# Substitutions in an antibody Fv against a MerR family regulator

The target was a MerR family transcriptional regulator from Phaeodactylibacter sp., possibly a single domain of it.

Target sequence: MSIRYITIEAFSEFHEVDAHLIEEFIQFGLLEPVEQGDQPCIREEDIEPLETLLRLHSDLDINLAGLEAIMHLRRRMLGLQTRIQELERQLRWYEKRFATHRTIPEWDHEKYR

Starting Fv, numbered sequentially along each chain: VH: QVQLQQSGPELVRPGASVKMSCKASGYNFNNFSIHWVKQRPGQALEWIGMISGFSLTPTLNQKFRGKATLNVDKSSNTAYMQLSSLTSEDSAVYYCARSGSSLSYWGQGTTLTVSS VL: DIQMTQSPASLSASVGETVTITCRASENISYRLTWYQQKQGKSPQLLVYNRNKLAEGVPSRFSGSGSGTQFSLKINSLQPEDFGGYFCQHSDSSSWTFGGGTKLEVK

All structures and binding effects were computed rather than measured, and may be mistaken.

## Trial 1: VH G100A and VL Y31M

VH G100 in CDR-H3 grazed target D18, and VL Y31 in CDR-L1 packed against target D38 and Q39. The predicted effect was negative, and the starting design remained the parent sequence. No reliable pose emerged. Methionine may have been a poor substitute for the flat ring, or alanine may have strained the loop.

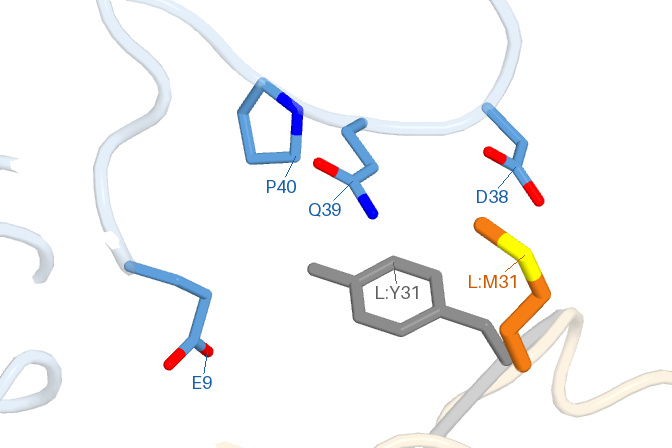
VL Y31M overlaid on the parent pose near target E9, D38, Q39 and P40, with the old side chain gray, the new one orange and target residues blue. Throughout, dashed lines are the polar contacts of just the one model drawn; only those that persist from model to model count as bonds in the text.

## Trial 2: VH N31A and S99F

VH N31 in CDR-H1 packed on target V17 and hydrogen-bonded to H57, S58 and, backbone to backbone, D18. VH S99 in CDR-H3 also bonded to target D18. The pair was predicted to destabilize the complex severely and was discarded. The binder could not be placed with confidence, plausibly because neither new side chain could form hydrogen bonds.

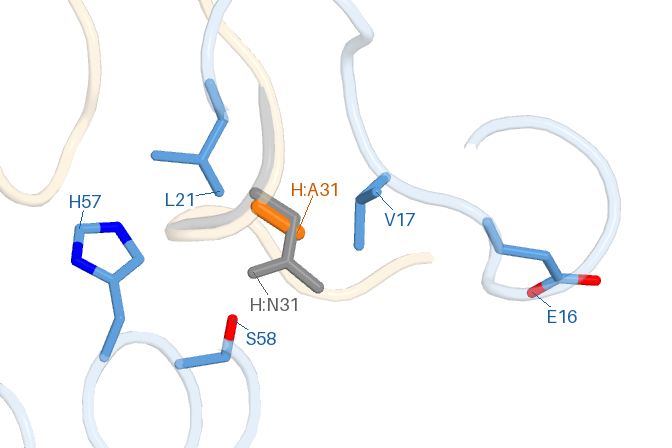
VH N31A with target E16, V17, L21, H57 and S58.

## Trial 3: VH F32I and VL Y31L

VH F32 lay against target E16, V17 and D18, and VL Y31 against target D38 and Q39. The modelled interaction became much weaker, so the parent sequence stood. The binding mode was uncertain. Branched aliphatic chains may have covered these surfaces less well than rings, though either substitution could have been responsible.

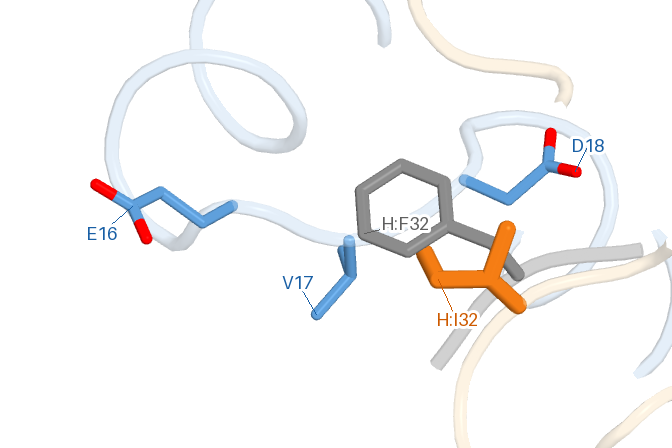
VH F32I overlaid on the parent pose beside target E16, V17 and D18.

## Trial 4: VH F54L

VH F54 in CDR-H2 packed against target L21, H57, N63 and L64. Leucine was predicted to stabilize the complex, and this variant became the parent sequence.

VH L54 kept target L21, H57 and L64, and reached E24 and F25 in place of N63. VH S52 and S55 gained hydrogen bonds to target E24 and VH N30 packed on target H57, although VL R32 lost its salt bridge to target E23. The smaller side chain probably fitted this largely hydrophobic patch better, letting the loop settle.

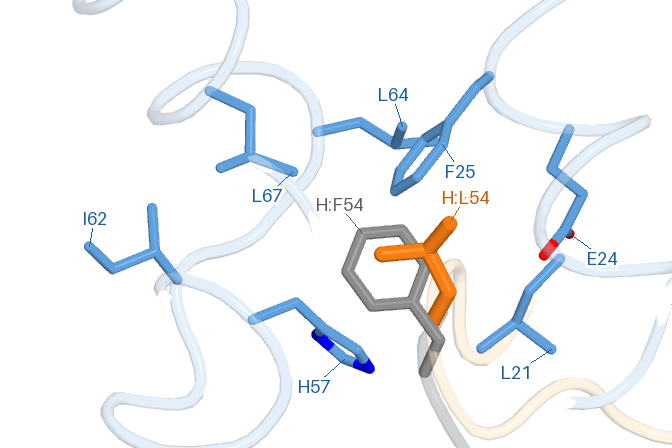
VH F54L among target L21, E24, F25, H57, I62, L64 and L67.

## Trial 5: VH G53L and G100S

VH G53 in CDR-H2 brushed target H57, while VH G100 had no persistent contact. The predicted effect was positive, and both substitutions were carried forward.

VH L53 still only brushed target H57, VH S100 lightly touched target D18 and A19, and VH N30 gained a hydrogen bond to the backbone of target S58. These modest changes did not clearly explain the gain. Replacing either flexible glycine may have steadied its loop.

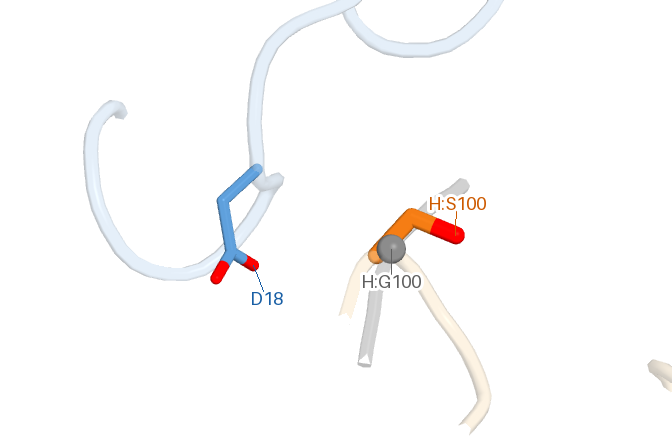
VH G100S beside target D18.

## Trial 6: VL K53R

VL K53 in CDR-L2 made marginal contact with target E9. With arginine, the modelled interaction was essentially unchanged, and lysine was kept. VL R53 formed a salt bridge with target E13, but such peripheral ion pairs often gain little over their interactions with water.

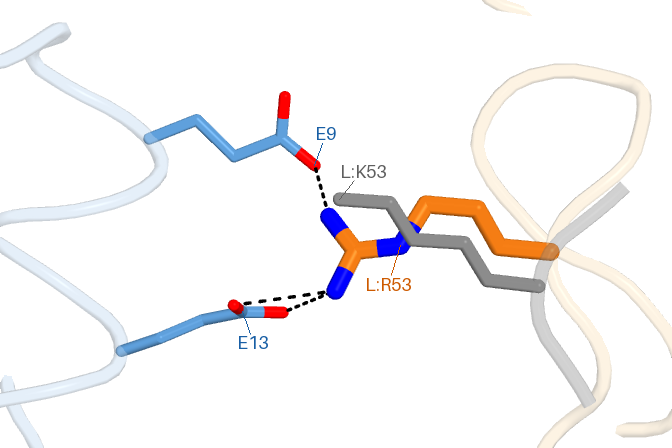
VL K53R with target E9 and E13.

## Trial 7: VH L54H and VL S93K

VH L54 packed against target L21, E24, F25, H57 and L64, and VL S93 in CDR-L3 skimmed target H20 and E23. The predicted effect was strongly negative, and neither substitution was retained. No dependable pose was found. A polar imidazole probably suited the hydrophobic patch poorly, although the longer, charged lysine may also have interfered.

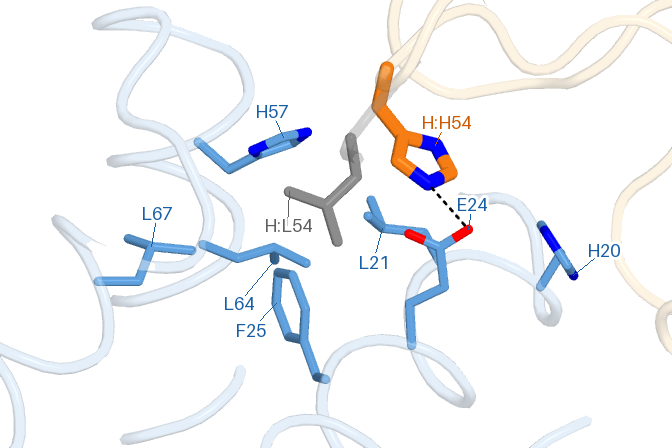
VH L54H with target H20, L21, E24, F25, H57, L64 and L67.

## Trial 8: VH L54Q and S55K

VH L54 occupied the same patch, and its neighbor VH S55 hydrogen-bonded to target E24. These substitutions were predicted to destabilize the complex greatly and were dropped. The model gave no trustworthy placement. Burying glutamine's amide among nonpolar residues may have been costly, and lysine may have been too long to replace serine's bond.

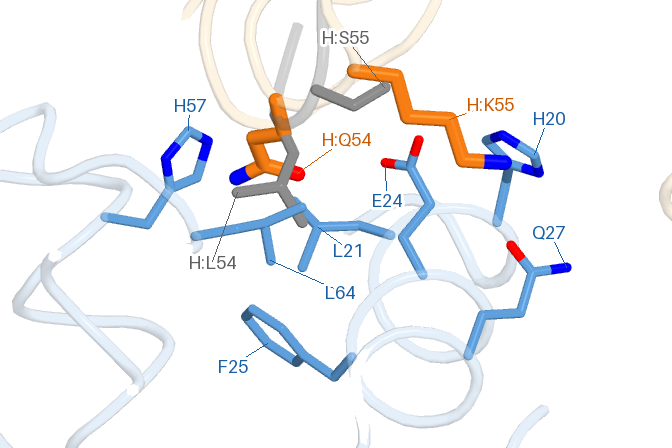
VH L54Q and S55K overlaid on the parent pose near target H20, L21, E24, F25, Q27, H57 and L64.

## Trial 9: VH N28R

VH N28 in CDR-H1 hydrogen-bonded to the backbone of target S58. The predicted effect was neutral, leaving the parent sequence in place. VH R28 bonded to target S58 and added a salt bridge to D59, while VH N30 traded its bond to the target S58 backbone for one to D61. The rearrangement apparently brought no net benefit.

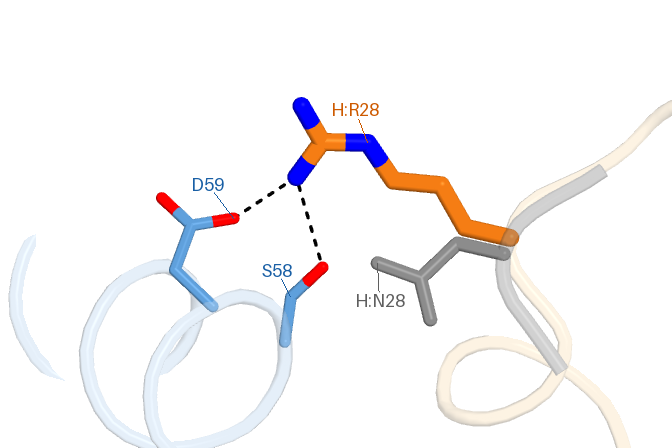
VH N28R with target S58 and D59.

## Trial 10: VH N28R and S33I

VH N28 bonded to the target S58 backbone, and VH S33 to target D18 through both backbone and side chain. The modelled interaction grew stronger, and both substitutions entered the parent sequence.

VH R28 kept the backbone bond and paired with target D59. VH I33 retained its backbone bond to target D18 and packed on D18, H20 and L21. VH L54 exchanged packing on target E24 for N63 and gained a backbone bond with target L64. VH N30 bonded to target D61 but stopped packing on H57, and VH M50 left target H20. Since N28R alone had been neutral, isoleucine's added nonpolar contact probably supplied the gain, alone or in concert with the arginine.

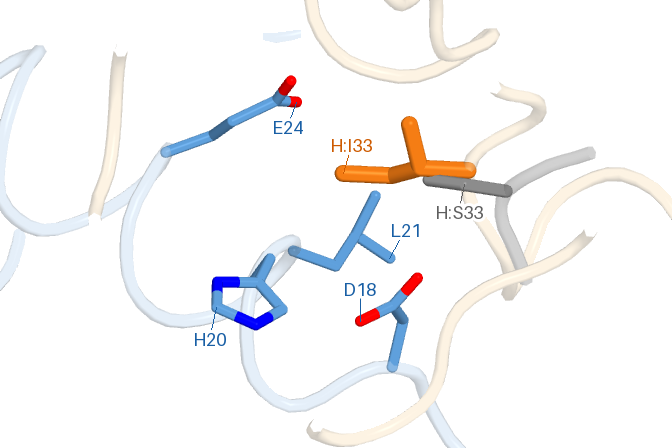
VH S33I against target D18, H20, L21 and E24.

## Trial 11: VL K53R and S91D

VL K53 now formed a salt bridge with target E9, while VL S91 in CDR-L3 had no lasting contact. The pair was predicted to leave stability about the same and was not adopted. VL R53 preserved the bridge, and VL D91 hydrogen-bonded to target H20, perhaps only repaying the cost of taking a carboxylate out of water.

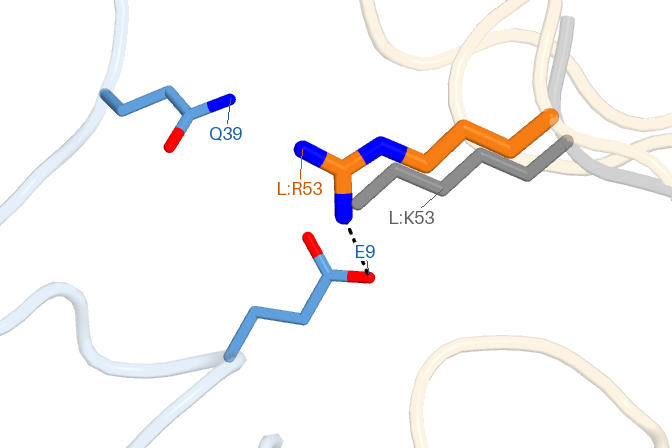
VL K53R with target E9 and Q39.

## Trial 12: VL K53R and S94T

VL K53 paired with target E9, and VL S94 in CDR-L3 made no regular contact. The modelled interaction scarcely changed, and the parent sequence was kept. VL R53 had no stable partner, and VL T94 just reached target Q27. That the bridge could be lost so cheaply suggested it contributed little.

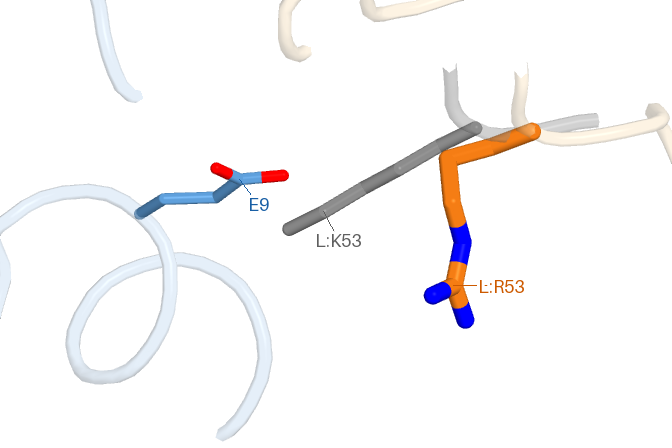
VL K53R near target E9.

## Trial 13: VH T57Q and VL S91D

Neither VH T57 in CDR-H2 nor VL S91 consistently touched the target. Replacing them had no appreciable predicted effect, and both original residues stayed. VH Q57 found no partner. VL D91 again bonded to target H20, while VL Y31 lost its packing on target Q39, so small gains and losses may have cancelled.

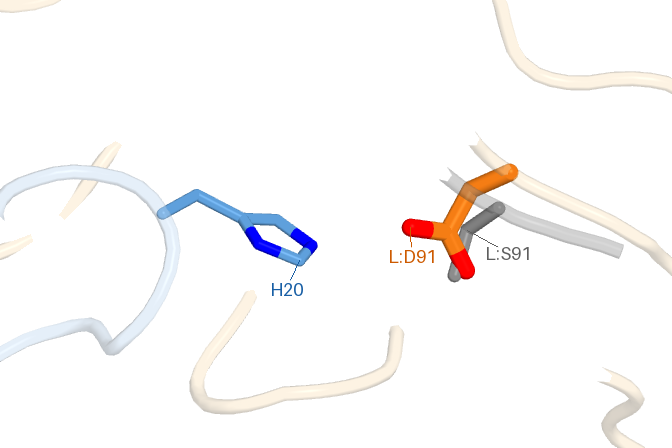
VL S91D beside target H20.

## Trial 14: VL R51A and K53R

VL R51 in CDR-L2, salt-bridged to target D38 in the starting design, now touched it only lightly, and VL K53 paired with target E9. The modelled interaction weakened, and the variant was set aside.

VL A51 made no sustained contact and VL R53 only grazed target E9, although VL R32 gained a bond to the target D38 backbone. K53R had been tolerated before, so losing a positive charge near target D38 was the likelier cause.

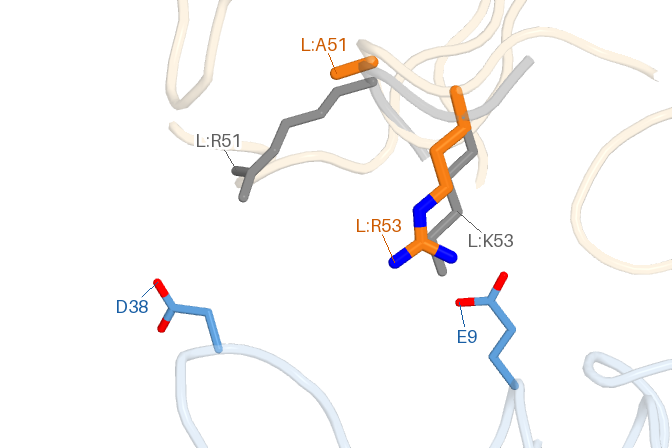
VL R51A and K53R with target E9 and D38.

## Trial 15: VL S30N

VL S30 in CDR-L1 lay at the fringe of target D38. Asparagine was predicted neither to stabilize nor to destabilize the complex, and serine was retained. The contact remained faint, suggesting that either small polar side chain would serve.

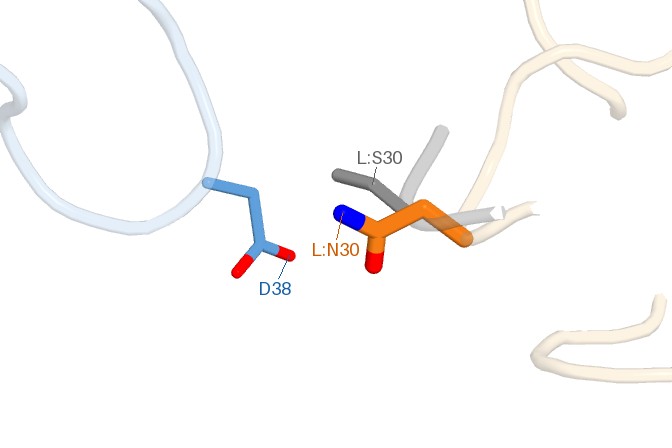
VL S30N near target D38.

## Trial 16: VH N31A and L54R

VH N31 packed on target V17 and bonded to S58 and the D18 backbone. VH L54 packed on target L21, F25, H57, N63 and L64, sharing a backbone bond with L64. The predicted effect was sharply negative, and the parent sequence was unchanged. No credible pose resulted. Losing the asparagine amide, forcing a charge into the hydrophobic patch, or both could have been responsible.

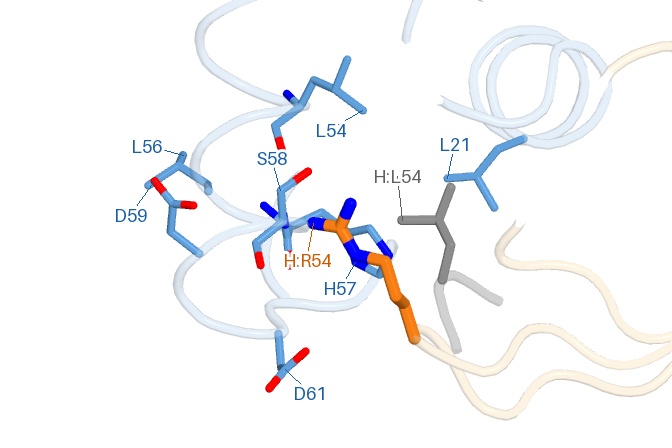
VH L54R overlaid on the parent pose near target L21, L54, L56, H57, S58, D59 and D61.

## What the predictions favored

The best design came from trial 10 and carried VH N28R, S33I, G53L, F54L and G100S, with VL unchanged. Its interface was confidently modelled, and its predicted interaction was far stronger than that of the starting design.

Final sequence: VH: QVQLQQSGPELVRPGASVKMSCKASGYRFNNFIIHWVKQRPGQALEWIGMISLLSLTPTLNQKFRGKATLNVDKSSNTAYMQLSSLTSEDSAVYYCARSSSSLSYWGQGTTLTVSS VL: DIQMTQSPASLSASVGETVTITCRASENISYRLTWYQQKQGKSPQLLVYNRNKLAEGVPSRFSGSGSGTQFSLKINSLQPEDFGGYFCQHSDSSSWTFGGGTKLEVK

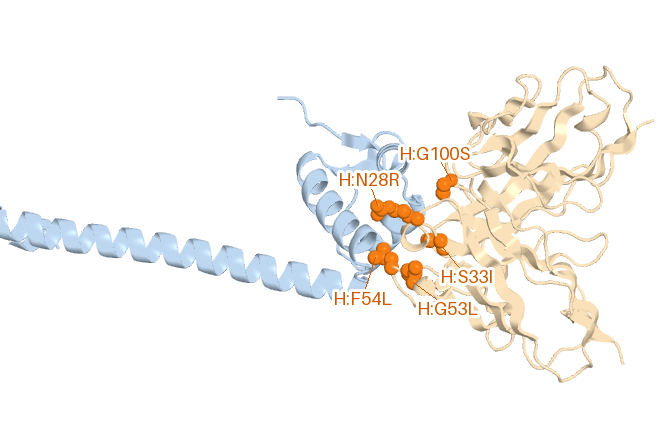
The final complex, with the target pale blue, the binder pale orange and the substituted side chains as orange spheres.

The predictions favored an interface carried mainly by VH, with aliphatic side chains around target L21: leucine at VH 54, reaching target F25 and L64, and isoleucine at VH 33. Around these, the best design kept VH N31 bonded to target S58, the VH F32 ring against target E16 to D18, and serines at VH 52 and 99 bonded to target E24 and D18. VH S100 and S101 added backbone bonds to target A19 and H20.

On VL, the predictions supported keeping the Y31 ring near target Q39 and P40 and the positive charge of R51 near target D38. Additional peripheral salt bridges and hydrogen bonds brought no clear predicted benefit by themselves. The changes to avoid were polar or charged residues at VH 54, alanine at VH 31, bulk at VH 99, and loss of the rings at VH 32 and VL 31, although each was tested only alongside a second substitution.